# Tuning a minibinder against a BACK domain

A histidine, able both to form hydrogen bonds and to pack through its ring, borders a leucine-rich helical surface on the BPM/SPOP BACK domain-containing protein of *Hydatigena taeniaeformis*. That surface was the target of a 72-residue minibinder.

Target sequence: MERLKAMCEEELVEHLTVEAACDILSLADIHSAEQLKAHTLDFIMLHAQEVCETEGYERLVRHRPHLLNECFRTIACQQLPLRCPAPGACNSNASSNSNSSSSRKRPRHS

Starting binder: SERLRLYRELARELERMIRRAARRGDEERLREAREVLSMVEMIIFLLENGIIYSPSEELYREIAEFLRRAQQ

Predicted structure:
């Protein structure tokens, strides 16, 4: 059974294209195929500009808008602002050996 | 299409298996048959909408083998 499930999911992933992505996402959600759903979301995010122009996207918006919410939340989480690795921005201190006590920046003799 | 007909036949056989398993109270068979039917229904949807044309013959053979073993 596990092998057959893996084969089916691989088949669907092999046919994952910009045109088919939203339909495959909908099928994965309907059938509780979580690994396929996650993979399809990653694909959609990678190709988002193209995917949003497809007929499959229009069907997704019309019939399964909660999946659109999931796509948006996934994108938002992945677009967390990268910090500048500014040497003082994070108190992780680590940068200036501020593992020193109290205020943090002095090297300690210990 | 020819592949669509083949997969629809698999679905009908799986539905018969589900009904038989439900009448017999065979919960493991029922769970397995429903999972395979779900896979087949996804493939049928893709075929009906022209999203795919030729699913792997190996996948078809594995599903058919599952059905043969289940009838034994």
């Amino acid at each position: 059974m596990e092998r057959l499930k893996a084969m089916c999911e691989e088949e669907l992933v092999e046919h994952l294209t910009v045109e088919a992505a939203c339909d495959i996402l909908s099928l994965a959600d309907i059938h509780s195929a979580e690994q396929l759903k996650a993979h399809t979301l990653d694909f959609i995010m990678l190709h988002a500009q193209e995917v949003c122009e497809t007929e499959g996207y229009e069907r997704l918006v019309r019939h399964r808008p909660h999946l659109l919410n999931e796509c948006f939340r996934t994108i938002a989480c992945q677009q967390l602002p990268l910090r500048c690795p500014a040497p003082g921005a994070c108190n992780s201190n680590a940068s200036s050996n501020s593992n020193s006590s109290s205020s943090r920046k002095r090297p300690r003799h210990s | 299409s020819e592949r669509l007909r083949l997969y629809r036949e698999l679905a009908r056989e799986l539905e018969r298996m589900i009904r038989r398993a439900a009448r017999r109270g065979d919960e493991e068979r029922l769970r397995e048959a429903r999972e395979v039917l779900s896979m087949v229904e996804m493939i049928i949807f893709l075929l009906e909408n022209g999203i795919i044309y030729s699913p792997s013959e190996e996948l078809y053979r594995e599903i058919a083998e599952f059905l043969r073993r289940a009838q034994q």

The binder met the site with helix 2, helix 3 and the loop between them. All structures were computed, and every verdict on binding is a prediction from a modeled interface, not a measurement. Each mutant was built from and compared with the reference, the best design up to that point.

## 1. Ser38His and Phe45Leu

The pair Ser38His and Phe45Leu merits a look because it impaired predicted binding. In helix 2, Ser38 had hydrogen-bonded to target His31 and packed against it, whereas the new histidine only grazed it. Leu45 kept the contact with target Leu27 but traded target Asp23 for His31. Either mutation could have been responsible, and neither was kept.

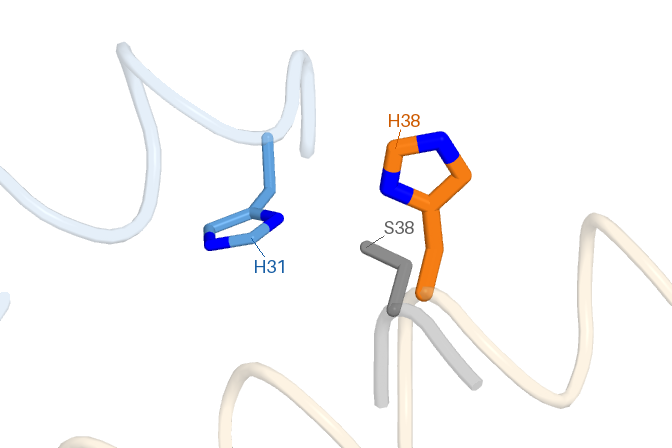
Ser38His beside target His31, with the old side chain in gray, the new one in orange and the target in blue. Here and below, any dashes link polar atoms that lie close in one sampled model; the description keeps to bonds found in a majority of the models.

## 2. Ala33Leu, Glu35Asp, Ile51Leu and Ser54His

With Ala33Leu, Glu35Asp, Ile51Leu and Ser54His applied, binding was predicted to be maintained. Position 33 stayed clear of the target, and Leu51 in the loop rested on target Ala20 and Asp23, as isoleucine had. Asp35 settled against target Met1, while His54 merely brushed target Glu11 and His15. Binder Phe66 also reached target Leu4, but the reference remained unchanged.

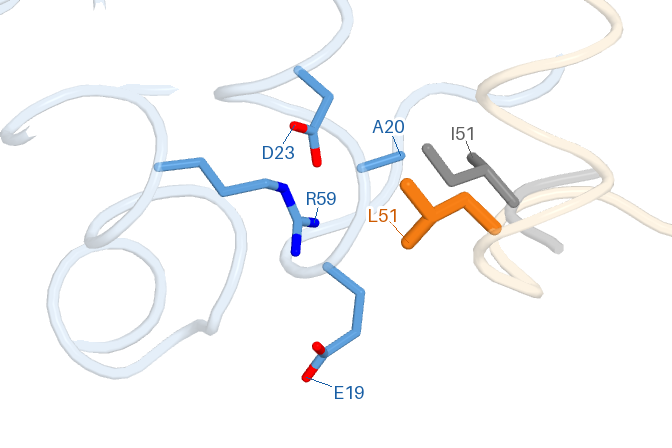
Ile51Leu near target Glu19, Ala20, Asp23 and Arg59.

## 3. Phe45Leu

Owing to Phe45Leu alone, the modeled complex weakened. Phenylalanine had spanned target Asp23 and Leu27, but leucine reached only the latter. Binder Ser38 also stopped packing against target His31, as did binder Glu58 against target Met7. A broad, flat ring probably covered this patch better than a branched chain, and Phe45 stayed.

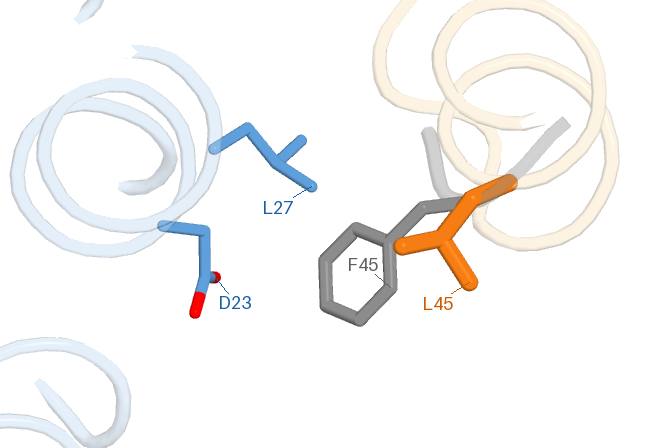
Phe45Leu with target Asp23 and Leu27.

## 4. Ser38His, Met39Asp, Ile52Asn and Glu58Trp

Judged against the reference, the mutant carrying Ser38His, Met39Asp, Ile52Asn and Glu58Trp had a far looser predicted hold and was discarded. It could not be placed reliably on the target, so its contacts were unknown. Met39 had nestled among target Leu4, Lys5 and Cys8, where burying a carboxylate might be costly, but the other mutations also replaced interface residues.

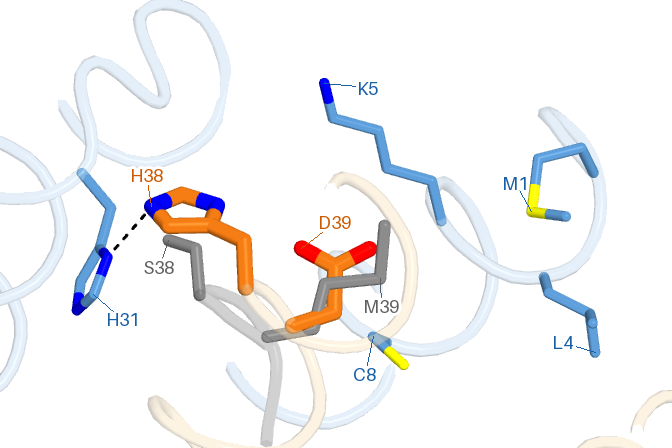
Met39Asp and Ser38His with target Met1, Leu4, Lys5, Cys8 and His31.

## 5. Met42Trp

Met42Trp deserves attention because it impaired computed binding. Methionine had extended from helix 2 to target Leu12, Leu27 and His31. Tryptophan lay against target His31 and Ala33, leaving both leucines, while binder Val36 and Ile63 lost target Leu4. The rigid indole was perhaps too bulky for a space that suited a flexible chain. Met42 was retained.

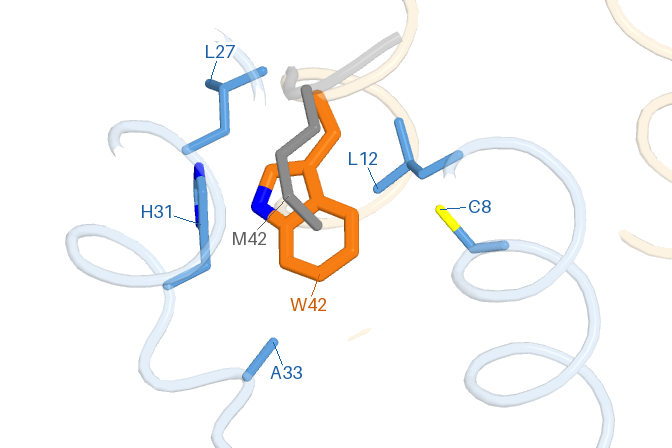
Met42Trp among target Cys8, Leu12, Leu27, His31 and Ala33.

## 6. Phe45Tyr

With Phe45Tyr in place, binding was expected to hold steady. The ring still covered target Asp23 and Leu27, and tyrosine added a hydrogen bond to that aspartate. Polar groups must shed water to pair, which may explain why the bond brought no clear gain. The reference kept phenylalanine.

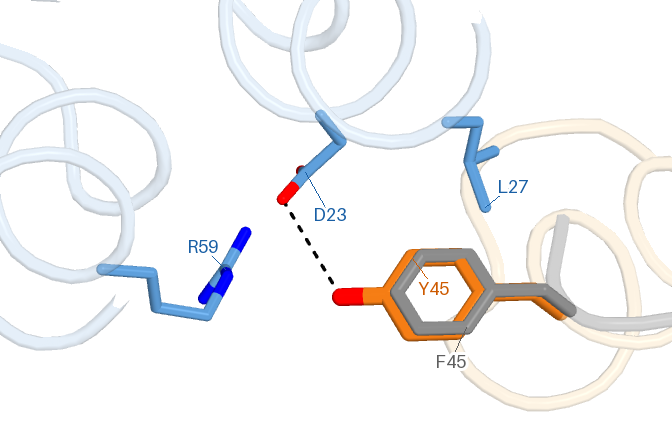
Phe45Tyr near target Asp23, Leu27 and Arg59.

## 7. Ile44Val

After Ile44Val, the modeled complex stayed about as strong as before. Neither side chain at this helix 2 position made lasting contact with the target, so trimming a carbon presumably left the interface undisturbed. The mutation was not carried forward.

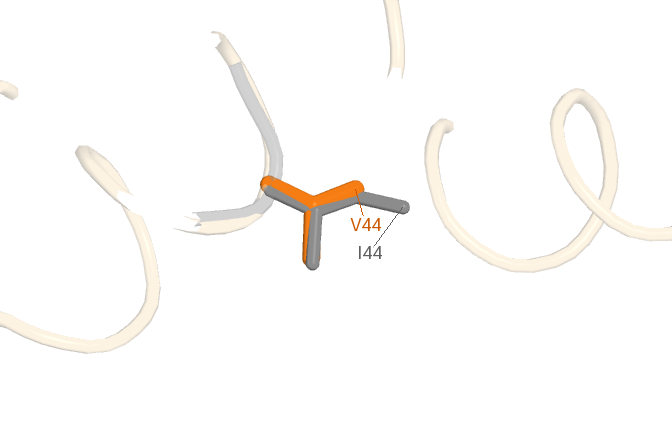
Ile44Val, with no target residue near enough to be drawn.

## 8. Ile51Tyr

Compared with the reference, the Ile51Tyr mutant had a firmer predicted hold. Tyrosine preserved the loop's packing against target Ala20 and Asp23 and added hydrogen bonds to target Asp23 and Arg59. Its ring apparently did the work of isoleucine while carrying a hydroxyl out to charged partners. This mutant became the reference.

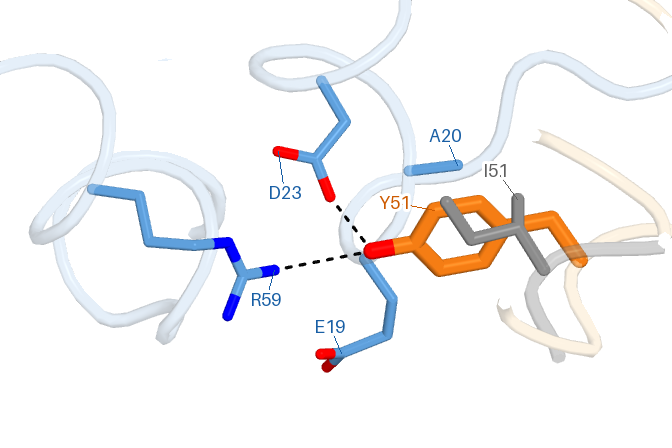
Ile51Tyr with target Glu19, Ala20, Asp23 and Arg59.

## 9. Leu46Met and Ile52Met

Leu46Met with Ile52Met is worth examining because the pair improved predicted binding. In the reference, Leu46 of helix 2 touched target Leu12 and Ile24, and methionine extended this to target Leu27. In the loop, Met52 kept target His15 and added target Glu11. Elsewhere, binder Glu41 came to rest on target His31, while binder Glu62 lost a salt bridge to target Arg3. Longer, unbranched chains may have followed the surface more closely, though neither mutation was tested alone. Both entered the reference.

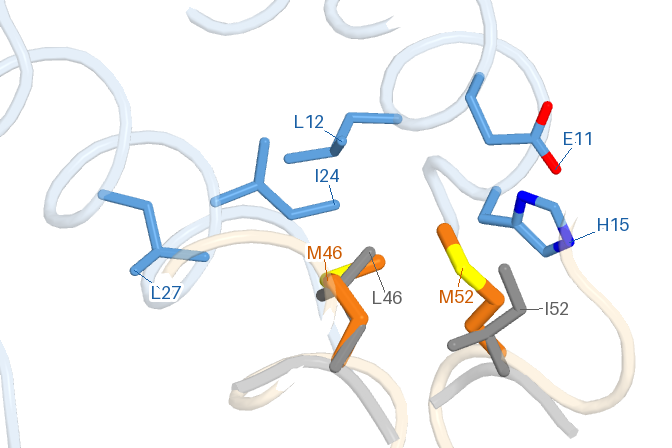
Leu46Met and Ile52Met with target Glu11, Leu12, His15, Ile24 and Leu27.

## 10. Arg3Pro, Met17Leu, Glu35Asp and Val40Ala

With Arg3Pro, Met17Leu, Glu35Asp and Val40Ala applied to the binder, predicted binding was enhanced. Positions 3 and 17 in helix 1 and 40 in helix 2 had no stable target contact before or after. Glu35 had leaned on target Met1, whereas the shorter aspartate formed a salt bridge with target Lys5. Binder Glu62 regained its bridge to target Arg3 and met target Leu4. Charge pairing offered a plausible explanation, but no single mutation could be credited, and Glu35Asp had also appeared in the neutral mutant 2. All four were carried forward.

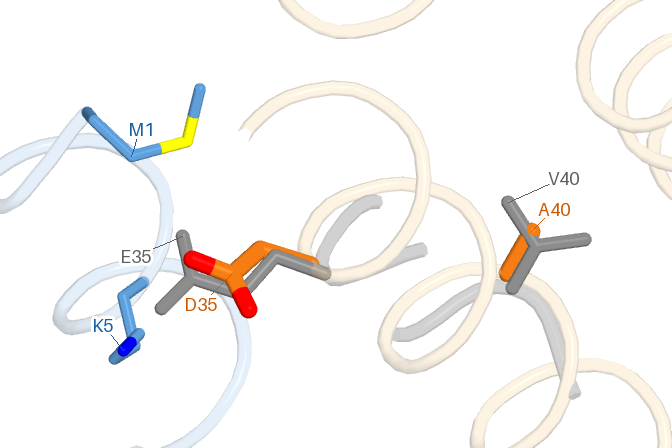
Glu35Asp and Val40Ala with target Met1 and Lys5.

## 11. Phe66Leu

Owing to Phe66Leu, the computed complex weakened greatly. The ring in helix 3 had lain against target Met1, but leucine lost that contact and only skimmed target Leu4. Helix 2 contacts shifted too, with binder Val36 replacing Met39 against target Leu4. The larger ring may have steadied this end of the interface, and it was kept.

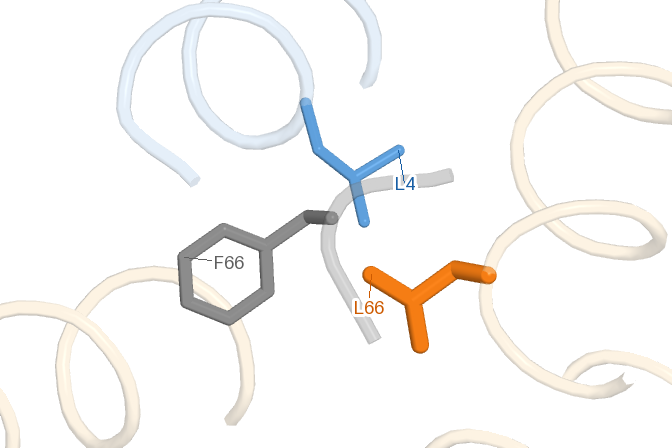
Phe66Leu near target Leu4, with the old binder superimposed on the new pose.

## 12. Ile43Ala

Set against the reference, the Ile43Ala mutant had a looser predicted grip and was dropped. Ile43 in helix 2 had only brushed target Glu11 and Leu12, and alanine reached neither. The loop's contacts rearranged, with binder Tyr53 and Ser54 replacing Met52 at target His15. Isoleucine may therefore have served mainly to support neighboring interface residues.

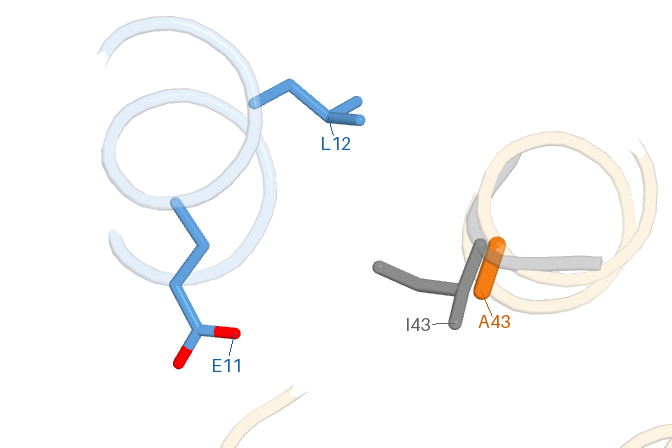
Ile43Ala beside target Glu11 and Leu12.

## 13. Asp35Glu, Tyr51Ser, Glu58Ser and Leu59Val

The combination of Asp35Glu, Tyr51Ser, Glu58Ser and Leu59Val merits study because it severely impaired predicted binding. Positions 35 and 58 lost their salt bridges to target Lys5 and Arg3, respectively. Ser51 hydrogen-bonded to target Thr17, abandoning target Ala20, Asp23 and Arg59, and Val59 exchanged target Cys8 for Met7. The cost could not be apportioned among these changes, and none was adopted.

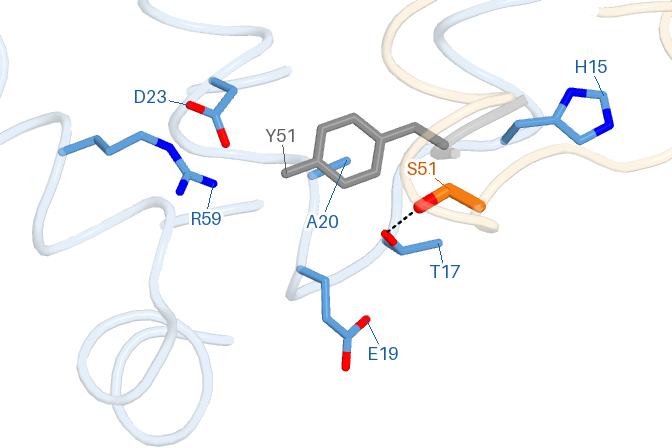
Tyr51Ser with target His15, Thr17, Glu19, Ala20, Asp23 and Arg59.

## 14. Glu41Ser

With Glu41Ser introduced, expected binding was sharply reduced. Glutamate had reached from helix 2 to pack against target His31, and serine was apparently too short to do so. Binder Met39 also lost target Leu4, and binder Glu32 came close to the like charge of target Glu2. These wider shifts may have magnified the effect. Glu41 stayed.

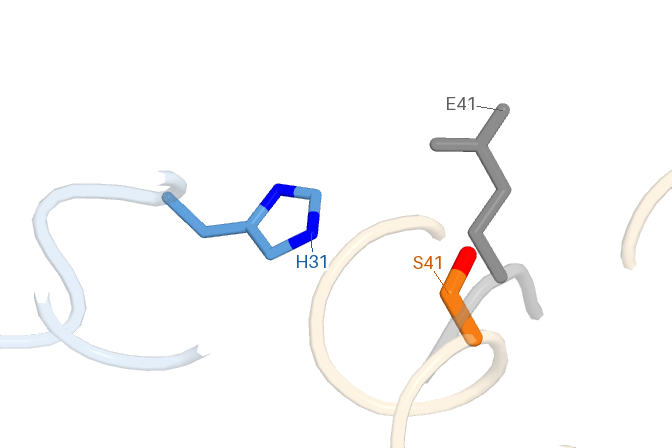
Glu41Ser next to target His31.

## 15. Glu58Arg and Glu62Asp

As a result of Glu58Arg and Glu62Asp, the modeled complex became much weaker. Both helix 3 glutamates had formed salt bridges with target Arg3 and rested on target Met7. The bridges disappeared, and only Asp62 still packed against that methionine. Arginine presumably had an unsuitable charge and aspartate too little reach, but their separate effects were unknown. The pair was rejected.

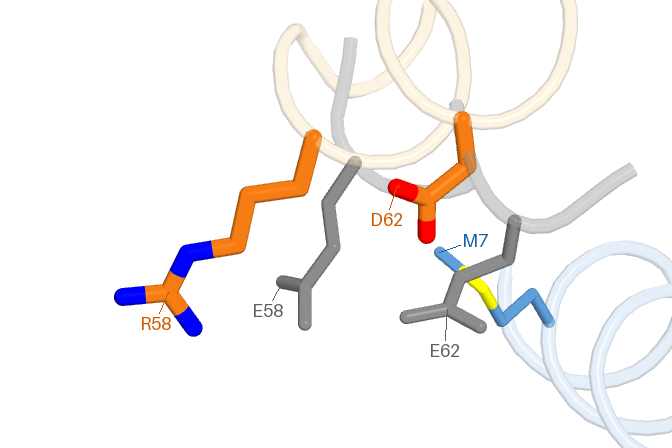
Glu62Asp and Glu58Arg near target Met7, with the old binder overlaid on the new pose.

## 16. Phe45Met

Judged against the reference, the Phe45Met mutant's predicted hold was far looser. Methionine still touched target Asp23 and Leu27, so its own contacts did not explain the loss. Nearby, however, binder Glu41 left target His31 and binder Met42 left target Ala33. Together with the leucine and tyrosine results, this suggested that an aromatic ring helped seat helix 2. The reference stood.

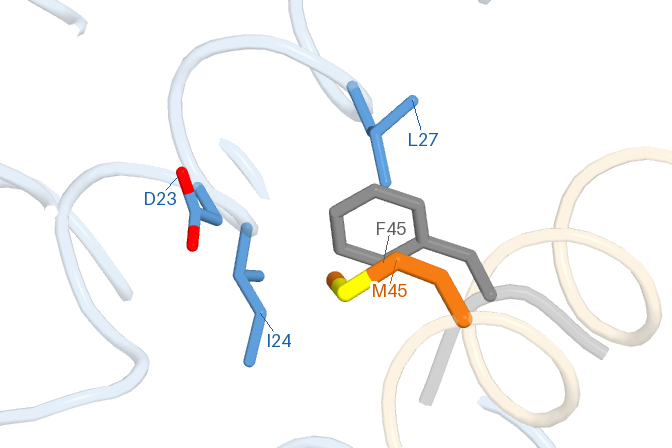
Phe45Met with target Asp23, Ile24 and Leu27.

## The final design

Mutant 10 was the best overall, with a confidently modeled interface and far better predicted binding than the start. It carried Arg3Pro, Met17Leu, Glu35Asp, Val40Ala, Leu46Met, Ile51Tyr and Ile52Met.

Final binder: SEPLRLYRELARELERLIRRAARRGDEERLREARDVLSMAEMIIFMLENGYMYSPSEELYREIAEFLRRAQQ

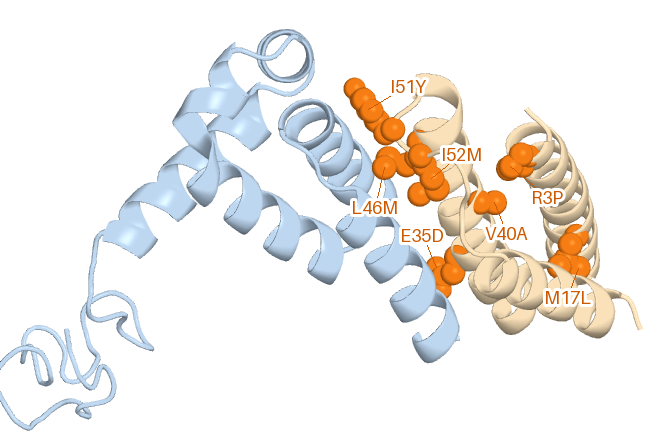
The final complex, with the target in pale blue, the binder in pale orange and the side chains that differ from the start as orange spheres.

## What this target wants from a binder

At the center, the predictions favor flexible hydrophobic side chains: methionines at binder positions 39, 42 and 46, covering target Leu4, Cys8, Leu12, Ile24 and Leu27. They favor aromatic rings at 45, over target Asp23 and Leu27, and at 66, against target Met1. In the loop, they prefer Tyr51, hydrogen-bonded to target Asp23 and Arg59, with Met52 alongside.

Around this core, the favored design pairs Asp35 with target Lys5, directs Glu58 and Glu62 toward target Arg3, and sets Ser38 and Glu41 against target His31.

The predictions argue against aliphatic replacements at 45, leucine at 66, tryptophan's bulk at 42, and small side chains at 41 or 43. On the less certain evidence of combined mutations, they also discourage aspartate at 39, serine at 51, and reversing or shortening the acidic side chains at 58 and 62.